# Nanobody mutations against a DUF3783 domain

A lysine projects from a strand of the target, placing a positive charge beside a patch of methionines and other hydrophobic residues. The target is a DUF3783 domain-containing protein from Bacillota, and the binder is a 123-residue nanobody. Nothing here is measured: structures and binding outcomes alike are computed.

Target sequence: MIPTVLLFNVDADKGRRIKALCVSLKLRARSVPVEDFPQSLDALLGLAPREENPQPVEPFPQEMLVMAGLSPHQMNQLLQGFRRKKIPPVQLKAVLTASNGSWNAAKLCQELSLEHQAMLRGERLHQEGTP

Starting nanobody: DVQLVESGGGLVQPGGSLRLSCVASGFTISDSNMGWVRQAPGKGLEWVSDIWYDGNIYYADSVKGRFAISRDNAKNTLYLQMNRLKPEDTAVYYCARHSQYGVPGDPDGILIAGQGTQVTVSS

Here is the predicted structure of the unmutated complex.
Amino acid sequence: MIPTVLLFNVDADKGRRIKALCVSLKLRARSVPVEDFPQSLDALLGLAPREENPQPVEPFPQEMLVMAGLSPHQMNQLLQGFRRKKIPPVQLKAVLTASNGSWNAAKLCQELSLEHQAMLRGERLHQEGTP
Amino acid sequence: DVQLVESGGGLVQPGGSLRLSCVASGFTISDSNMGWVRQAPGKGLEWVSDIWYDGNIYYADSVKGRFAISRDNAKNTLYLQMNRLKPEDTAVYYCARHSQYGVPGDPDGILIAGQGTQVTVSS
């Protein structure tokens, strides 16, 4: 697949800076509109058919960034590029996997947020989502 | 209780070696995305190396070829072998557990870290 970065809830100015960085690294970047949040991550990436009538999801406000098909080198280049270009970080970042590809953006955001909340409260991770 | 305890830091001359250890309790490191980050005096966190649940290993460019991450699943312990140490490697080194969905090399994805162990490389 073409290495792709999906952006959720990133404003236009920050999004343009991230997309410019992605172009310089030969990565595809796409801002996902809120109306597409109910689609699976796989569908957003063209790896699965789009659902015609997906179950509605509550929009979430958090910025989120999803990496799909990037090599380890490409991921490192992207992260270092944020620092080099002084682009404010996107706090919620994830890699597309076989297990999360069927999730929509709201589900992914929820899972990432739950992990962060457990850390902030000092709770044991293996009590909440430890495999 | 989830806990990460680092050890093995110290003072070493340039060119020397150290091995850091991180004992994990309260979870299984072989099912987790684990890594090392460091913080030099007055600097932000810098990613060093990751070993992920699937066994894939990643290094920052600044340490590739000199550092080796490993784990001993029977002892639930993460290691960082540091060779050919340089003064710029001076930092507090933290063992960290990352998000199960996170991006390798991203310190923003750290869910928990230990107290750290000081490494000082000085002539």

Numbering runs sequentially along each chain, without an antibody scheme. The nanobody meets that lysine, Lys93, and its surroundings mainly through CDR3, its third binding loop. Each candidate makes one mutation in the template, meaning the best design so far, and is compared with it.

## Val103→Ser

The binder's Val103, midway along CDR3, nestles against the target's Met67, Met75, Lys93, Ala94 and Val95. With serine there, predicted affinity is greatly diminished versus the template.

No reliable bound arrangement emerges. A small, polar serine probably cannot cover this largely hydrophobic patch as valine does, and valine stays.

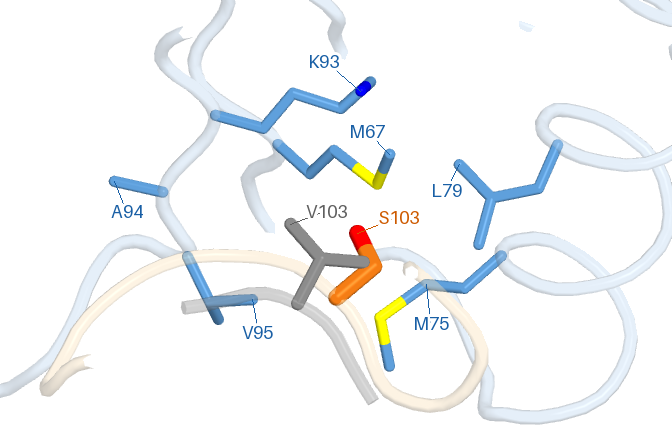
Val103→Ser laid onto the template's pose, with the old side chain gray, the new one orange, and target residues including Met67, Met75 and Val95 blue. Only one of the repeated predictions is pictured each time, with dashes for its possible hydrogen bonds; the text goes by what most predictions agree on, which may be fewer bonds.

## Leu111→His

Near the end of CDR3, Leu111 rests on the target's helical residues Glu115 and Met119. In terms of predicted binding, histidine leaves the nanobody about on par with the template.

The pose shifts: His111 lies against the target's His116 and Met119, while the binder's Tyr101 loses its packing on target Glu111 and Glu115. Gains and losses may cancel, and the template keeps leucine.

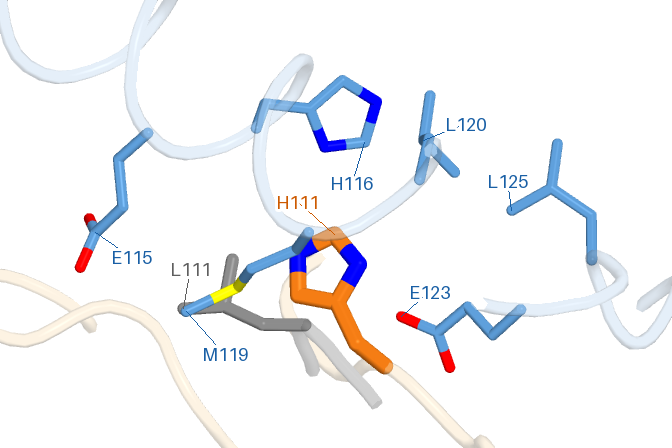
Leu111→His, with the target's Glu115, His116 and Met119.

## Ser99→Tyr

Early in CDR3, Ser99 forms a hydrogen bond with the target's Glu115. Versus the template, the tyrosine candidate is predicted to bind far worse.

Its placement on the target is uncertain. Tyrosine also carries a hydroxyl, but at the end of a bulky ring that probably crowds the helix. Serine stays.

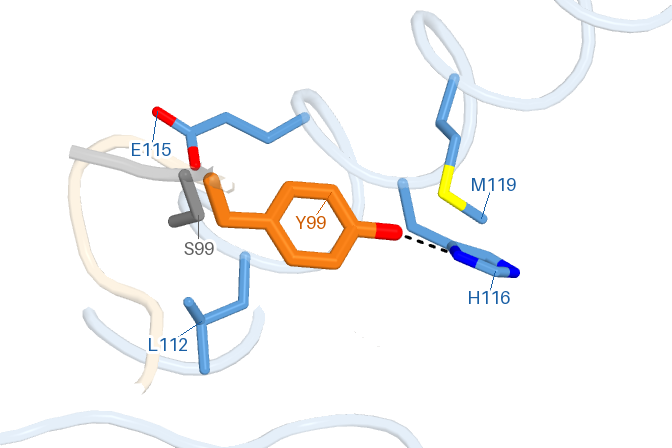
Ser99→Tyr, with the target's Leu112, Glu115, His116 and Met119.

## Asp108→Ile

The binder's Asp108 makes a salt bridge with the target's Lys93. The isoleucine candidate's computed affinity appears much lower than the template's.

The complex has no dependable pose. Removing the charge and putting a branched hydrocarbon beside the lysine may both contribute, and the mutation is dropped.

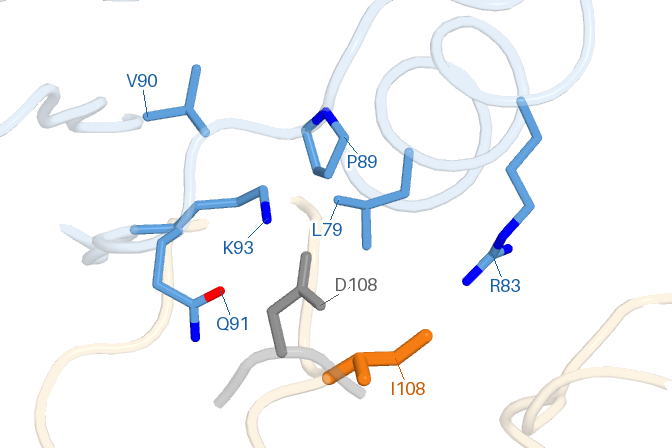
Asp108→Ile laid onto the template's pose, with the target's Pro89, Gln91 and Lys93.

## Gly105→Phe

Gly105, in the middle of CDR3, only grazes the target's Leu79. For the phenylalanine candidate, we'd expect weaker binding than the template's.

No clear binding geometry results. A ring might seem a good partner for leucine, but the loop may need glycine's small size or backbone freedom. Glycine remains.

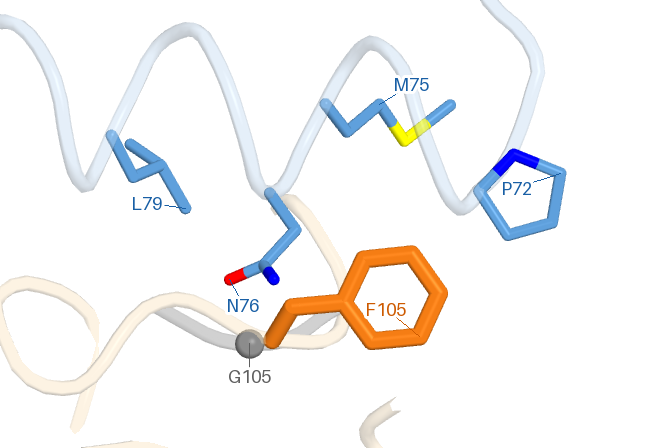
Gly105→Phe, with the target's Pro72, Met75, Asn76 and Leu79.

## Asp106→Ile

The binder's Asp106 leans on the target's Leu79 and Lys93 and forms a salt bridge with the lysine. With isoleucine in place, modelled binding is far weaker than the template's.

The candidate cannot be placed with confidence and is set aside. Hydrophobic bulk apparently cannot replace a short, well-positioned acid.

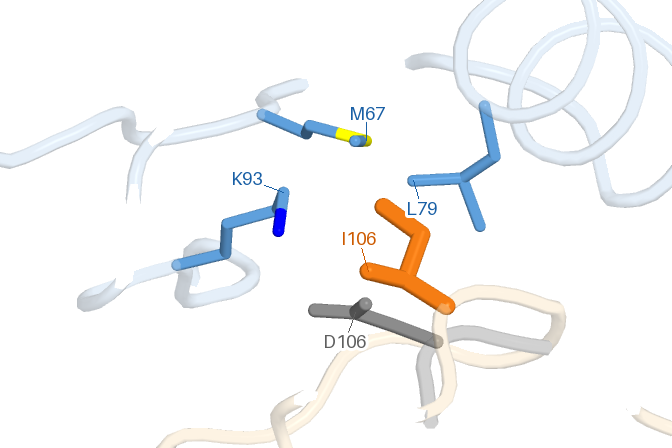
Asp106→Ile laid onto the template's pose, with the target's Met67, Leu79 and Lys93.

## Asp106→Glu

This mutation lengthens the same binder acid, which touches target Leu79 and pairs with Lys93, by one carbon. Predicted affinity is sharply diminished versus the template.

Again the pose is unresolved. Since glutamate keeps the charge, the two substitutions together suggest that aspartate's reach and shape matter here. Asp106 stays.

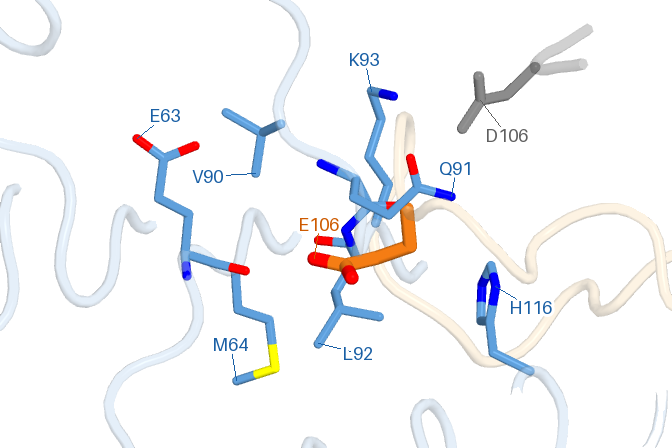
Asp106→Glu, with target residues including Gln91, Leu92 and Lys93.

## Ile110→Gly

Late in CDR3, Ile110 just brushes the target's Met119. In terms of modelled binding, glycine makes the nanobody roughly the template's equal.

Gly110 has no lasting contact, and the pose moves. The binder's Val2 and Arg97 gain packing on target Gly122 and Met119, respectively. Meanwhile, binder Asp108 loses its salt bridge, Tyr101 leaves target Glu111, and Leu111 leaves target Glu115. This looks like an even trade, and isoleucine is kept.

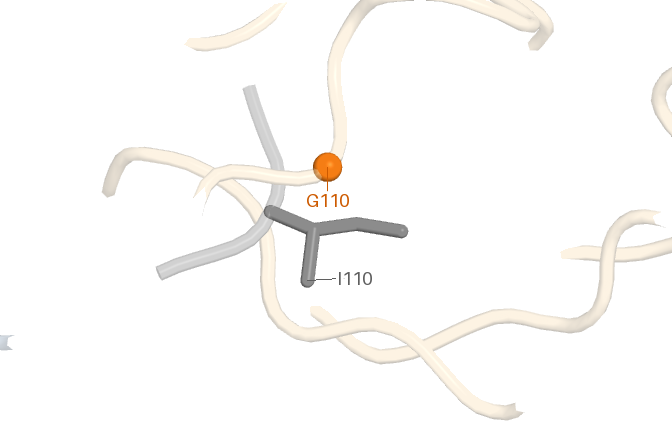
Ile110→Gly, with no target residue near enough to draw.

## Leu111→Met

Here the binder's Leu111, lying on target Glu115 and Met119, becomes a longer, unbranched residue. Versus the template, this candidate is expected to bind worse.

There is no trustworthy pose to inspect. Flexible methionine may fit the helix less snugly than leucine or a histidine ring, and it is not adopted.

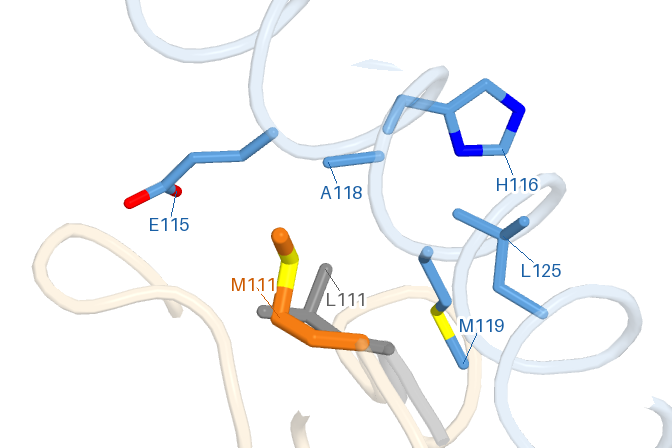
Leu111→Met, with the target's Glu115, His116 and Met119.

## Pro107→Lys

Pro107 sits between the binder's Asp106 and Asp108 and makes no consistent contact with the target. The lysine candidate's predicted affinity seems lower than the template's.

Its bound position is unclear. Proline may hold the neighbouring acids in place, and a positive charge between them could compete with the target's lysine. Proline stays.

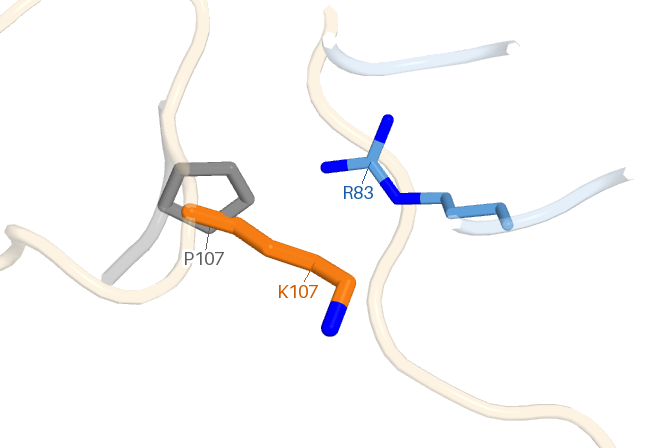
Pro107→Lys, with the target's Arg83.

## Gly109→Ser

The binder's Gly109, just past those acids, also lacks a stable target contact. For the serine candidate, we'd expect binding to be weaker than the template's.

No convincing pose is found, so contacts offer no explanation. The loop may bend here in a way that glycine allows most easily, and the template is unchanged.

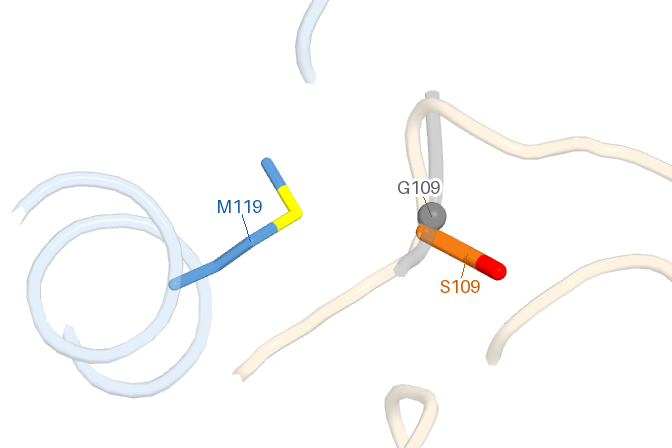
Gly109→Ser, with the target's Met119.

## Gln100→Arg

Gln100, early in CDR3, uses its backbone to hydrogen-bond with the target's Glu115. With arginine in place, predicted binding is stronger than the template's.

The backbone bond persists, the pose shifts, and the binder's Tyr101 stops packing on Glu115. These contacts do not explain the gain, though a positive side chain near that glutamate could be electrostatically favorable. This candidate becomes the template.

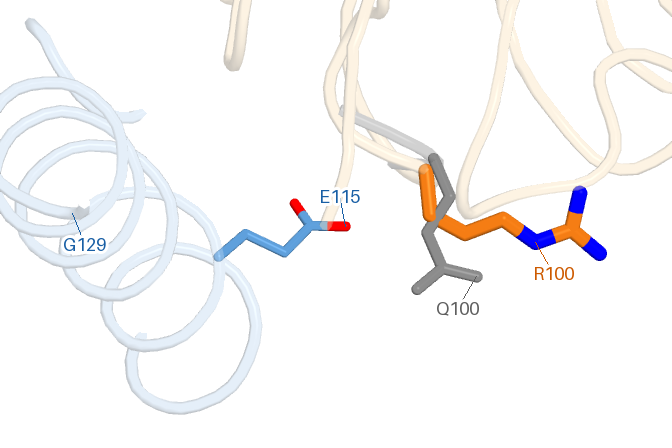
Gln100→Arg, with the target's Glu115 and Gly129.

## Leu111→His alongside Arg100

Histidine again replaces the binder's Leu111, which lies against target Glu115 and Met119, now with Arg100 present. Computed affinity is improved over the template.

As before, the pose shifts and His111 meets the target's His116 and Met119. This time the binder's Arg97 also settles on Met119, and nothing is lost elsewhere. The ring plausibly suits this partly polar helix face, but its benefit depends on context, since it was neutral without Arg100. Both mutations are carried forward.

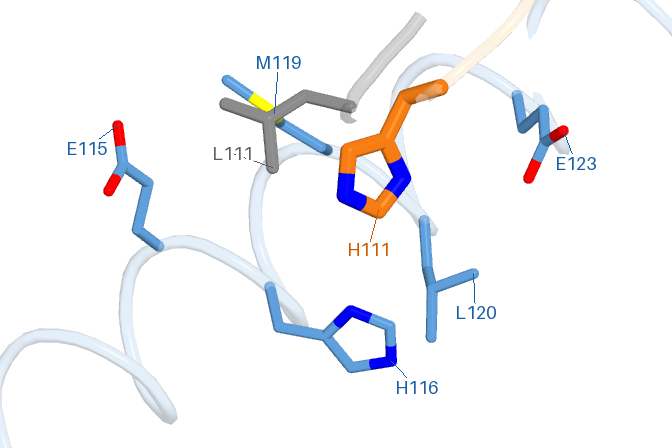
Leu111→His, with the target's Glu115, His116, Met119 and Leu120.

## His111→Met

The binder's His111, resting on target His116 and Met119, now gives way to methionine. In terms of predicted binding, this makes the nanobody far inferior to the template.

No secure pose emerges. Methionine has now trailed both leucine and histidine, suggesting that shape counts for more than hydrophobicity here. Histidine stays.

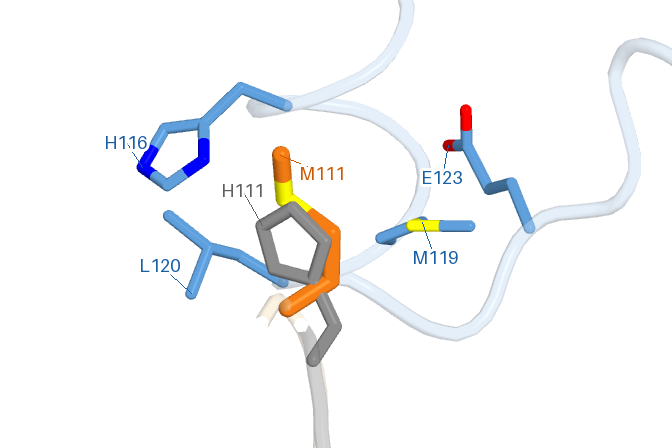
His111→Met, with the target's His116, Met119, Leu120 and Glu123.

## Asp108→Glu

In the current template, Asp108 makes a backbone hydrogen bond to the target's Gln91 as well as its salt bridge with Lys93. Versus the template, the glutamate candidate is predicted to bind better.

Glu108 keeps these interactions and adds packing against target Pro89 and Gln91, although the binder's Asp106 loses touch with target Leu79. The extra carbon probably lets the side chain lie along the target's loop while still reaching the lysine, in contrast to the same swap at position 106. Glu108 joins the template.

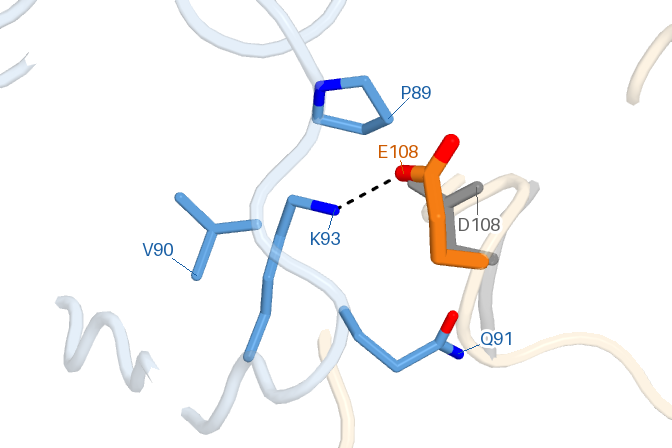
Asp108→Glu, with the target's Pro89, Val90, Gln91 and Lys93.

## Gly105→Phe alongside Arg100, Glu108 and His111

The binder's Gly105 still only skims target Leu79 when phenylalanine is tried again. This candidate's modelled affinity appears far lower than the template's.

Once more the pose is uncertain. A loss in both backgrounds supports the idea that the loop cannot accommodate a large ring here, and glycine is kept.

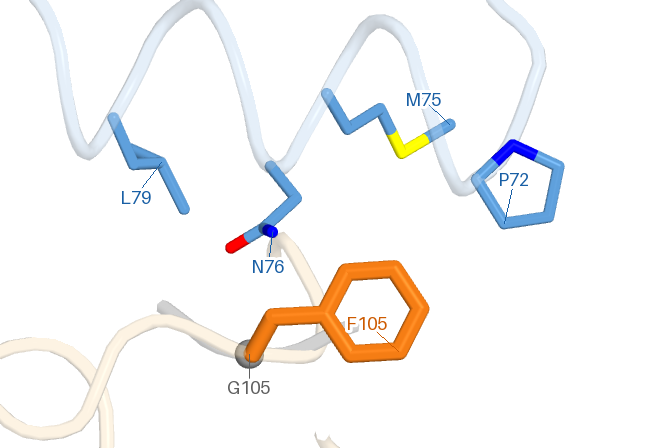
Gly105→Phe, with the target's Pro72, Met75, Asn76 and Leu79.

## Tyr58→Thr

Tyr58, at the edge of the nanobody's second binding loop, sits against the target's Pro72. For the threonine candidate, we'd expect much weaker binding than the template's.

Thr58 scarcely reaches Pro72. Elsewhere, the binder's Val2 loses its backbone hydrogen bond with target Gly122 and its packing on Glu123. Aromatic rings stack well on proline, and this one may steady the whole nanobody's orientation. Tyrosine stays.

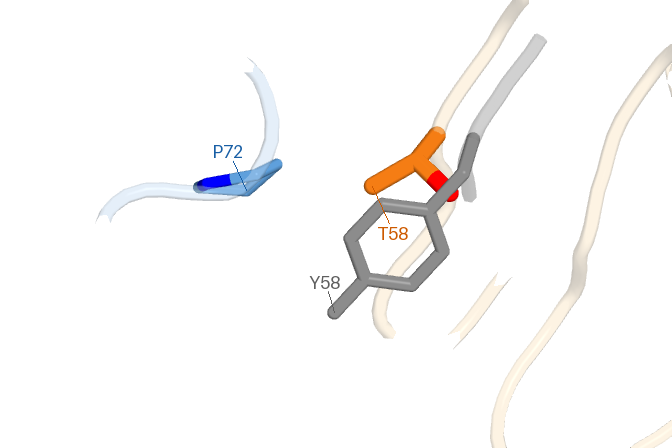
Tyr58→Thr, with the target's Pro72.

## Gln100→Arg, Asp108→Glu and Leu111→His together

The best design of the series carries these three mutations. It is predicted to bind far better than the start, with moderate confidence in the modelled interface.

Final nanobody: DVQLVESGGGLVQPGGSLRLSCVASGFTISDSNMGWVRQAPGKGLEWVSDIWYDGNIYYADSVKGRFAISRDNAKNTLYLQMNRLKPEDTAVYYCARHSRYGVPGDPEGIHIAGQGTQVTVSS

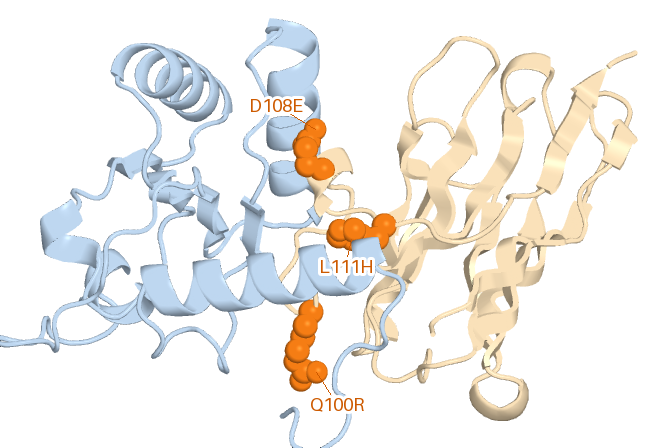
The whole final complex, with the target pale blue, the binder pale orange, and the side chains that differ from the start as orange spheres.

## What this target wants

The predictions favor a CDR3 with a hydrophobic centre and precisely placed acids. The binder's Val103 covers the patch around target Met67 and Met75, helped by its neighbour Pro104, while Tyr101 pairs backbone to backbone with target Val95. The target's Lys93 is best met by a short aspartate at binder position 106 and a longer glutamate at 108.

Along the target helix bearing Glu115, His116 and Met119, the favored binder residues are a small hydrogen-bonding serine at 99, arginine at 100 and, with that arginine present, histidine at 111. In the final model, Arg100 also reaches the target's tail at Thr130 and Pro131. Outside CDR3, an aromatic ring at 58 is favored against target Pro72.

In the binder, the predictions argue against serine at 103, bulk at 99 or 105, isoleucine in place of either acid, a longer acid at 106, methionine at 111 and shrinking Tyr58. They also favor keeping Pro107 and Gly109, which probably serve by shaping the loop that presents the acids to the lysine.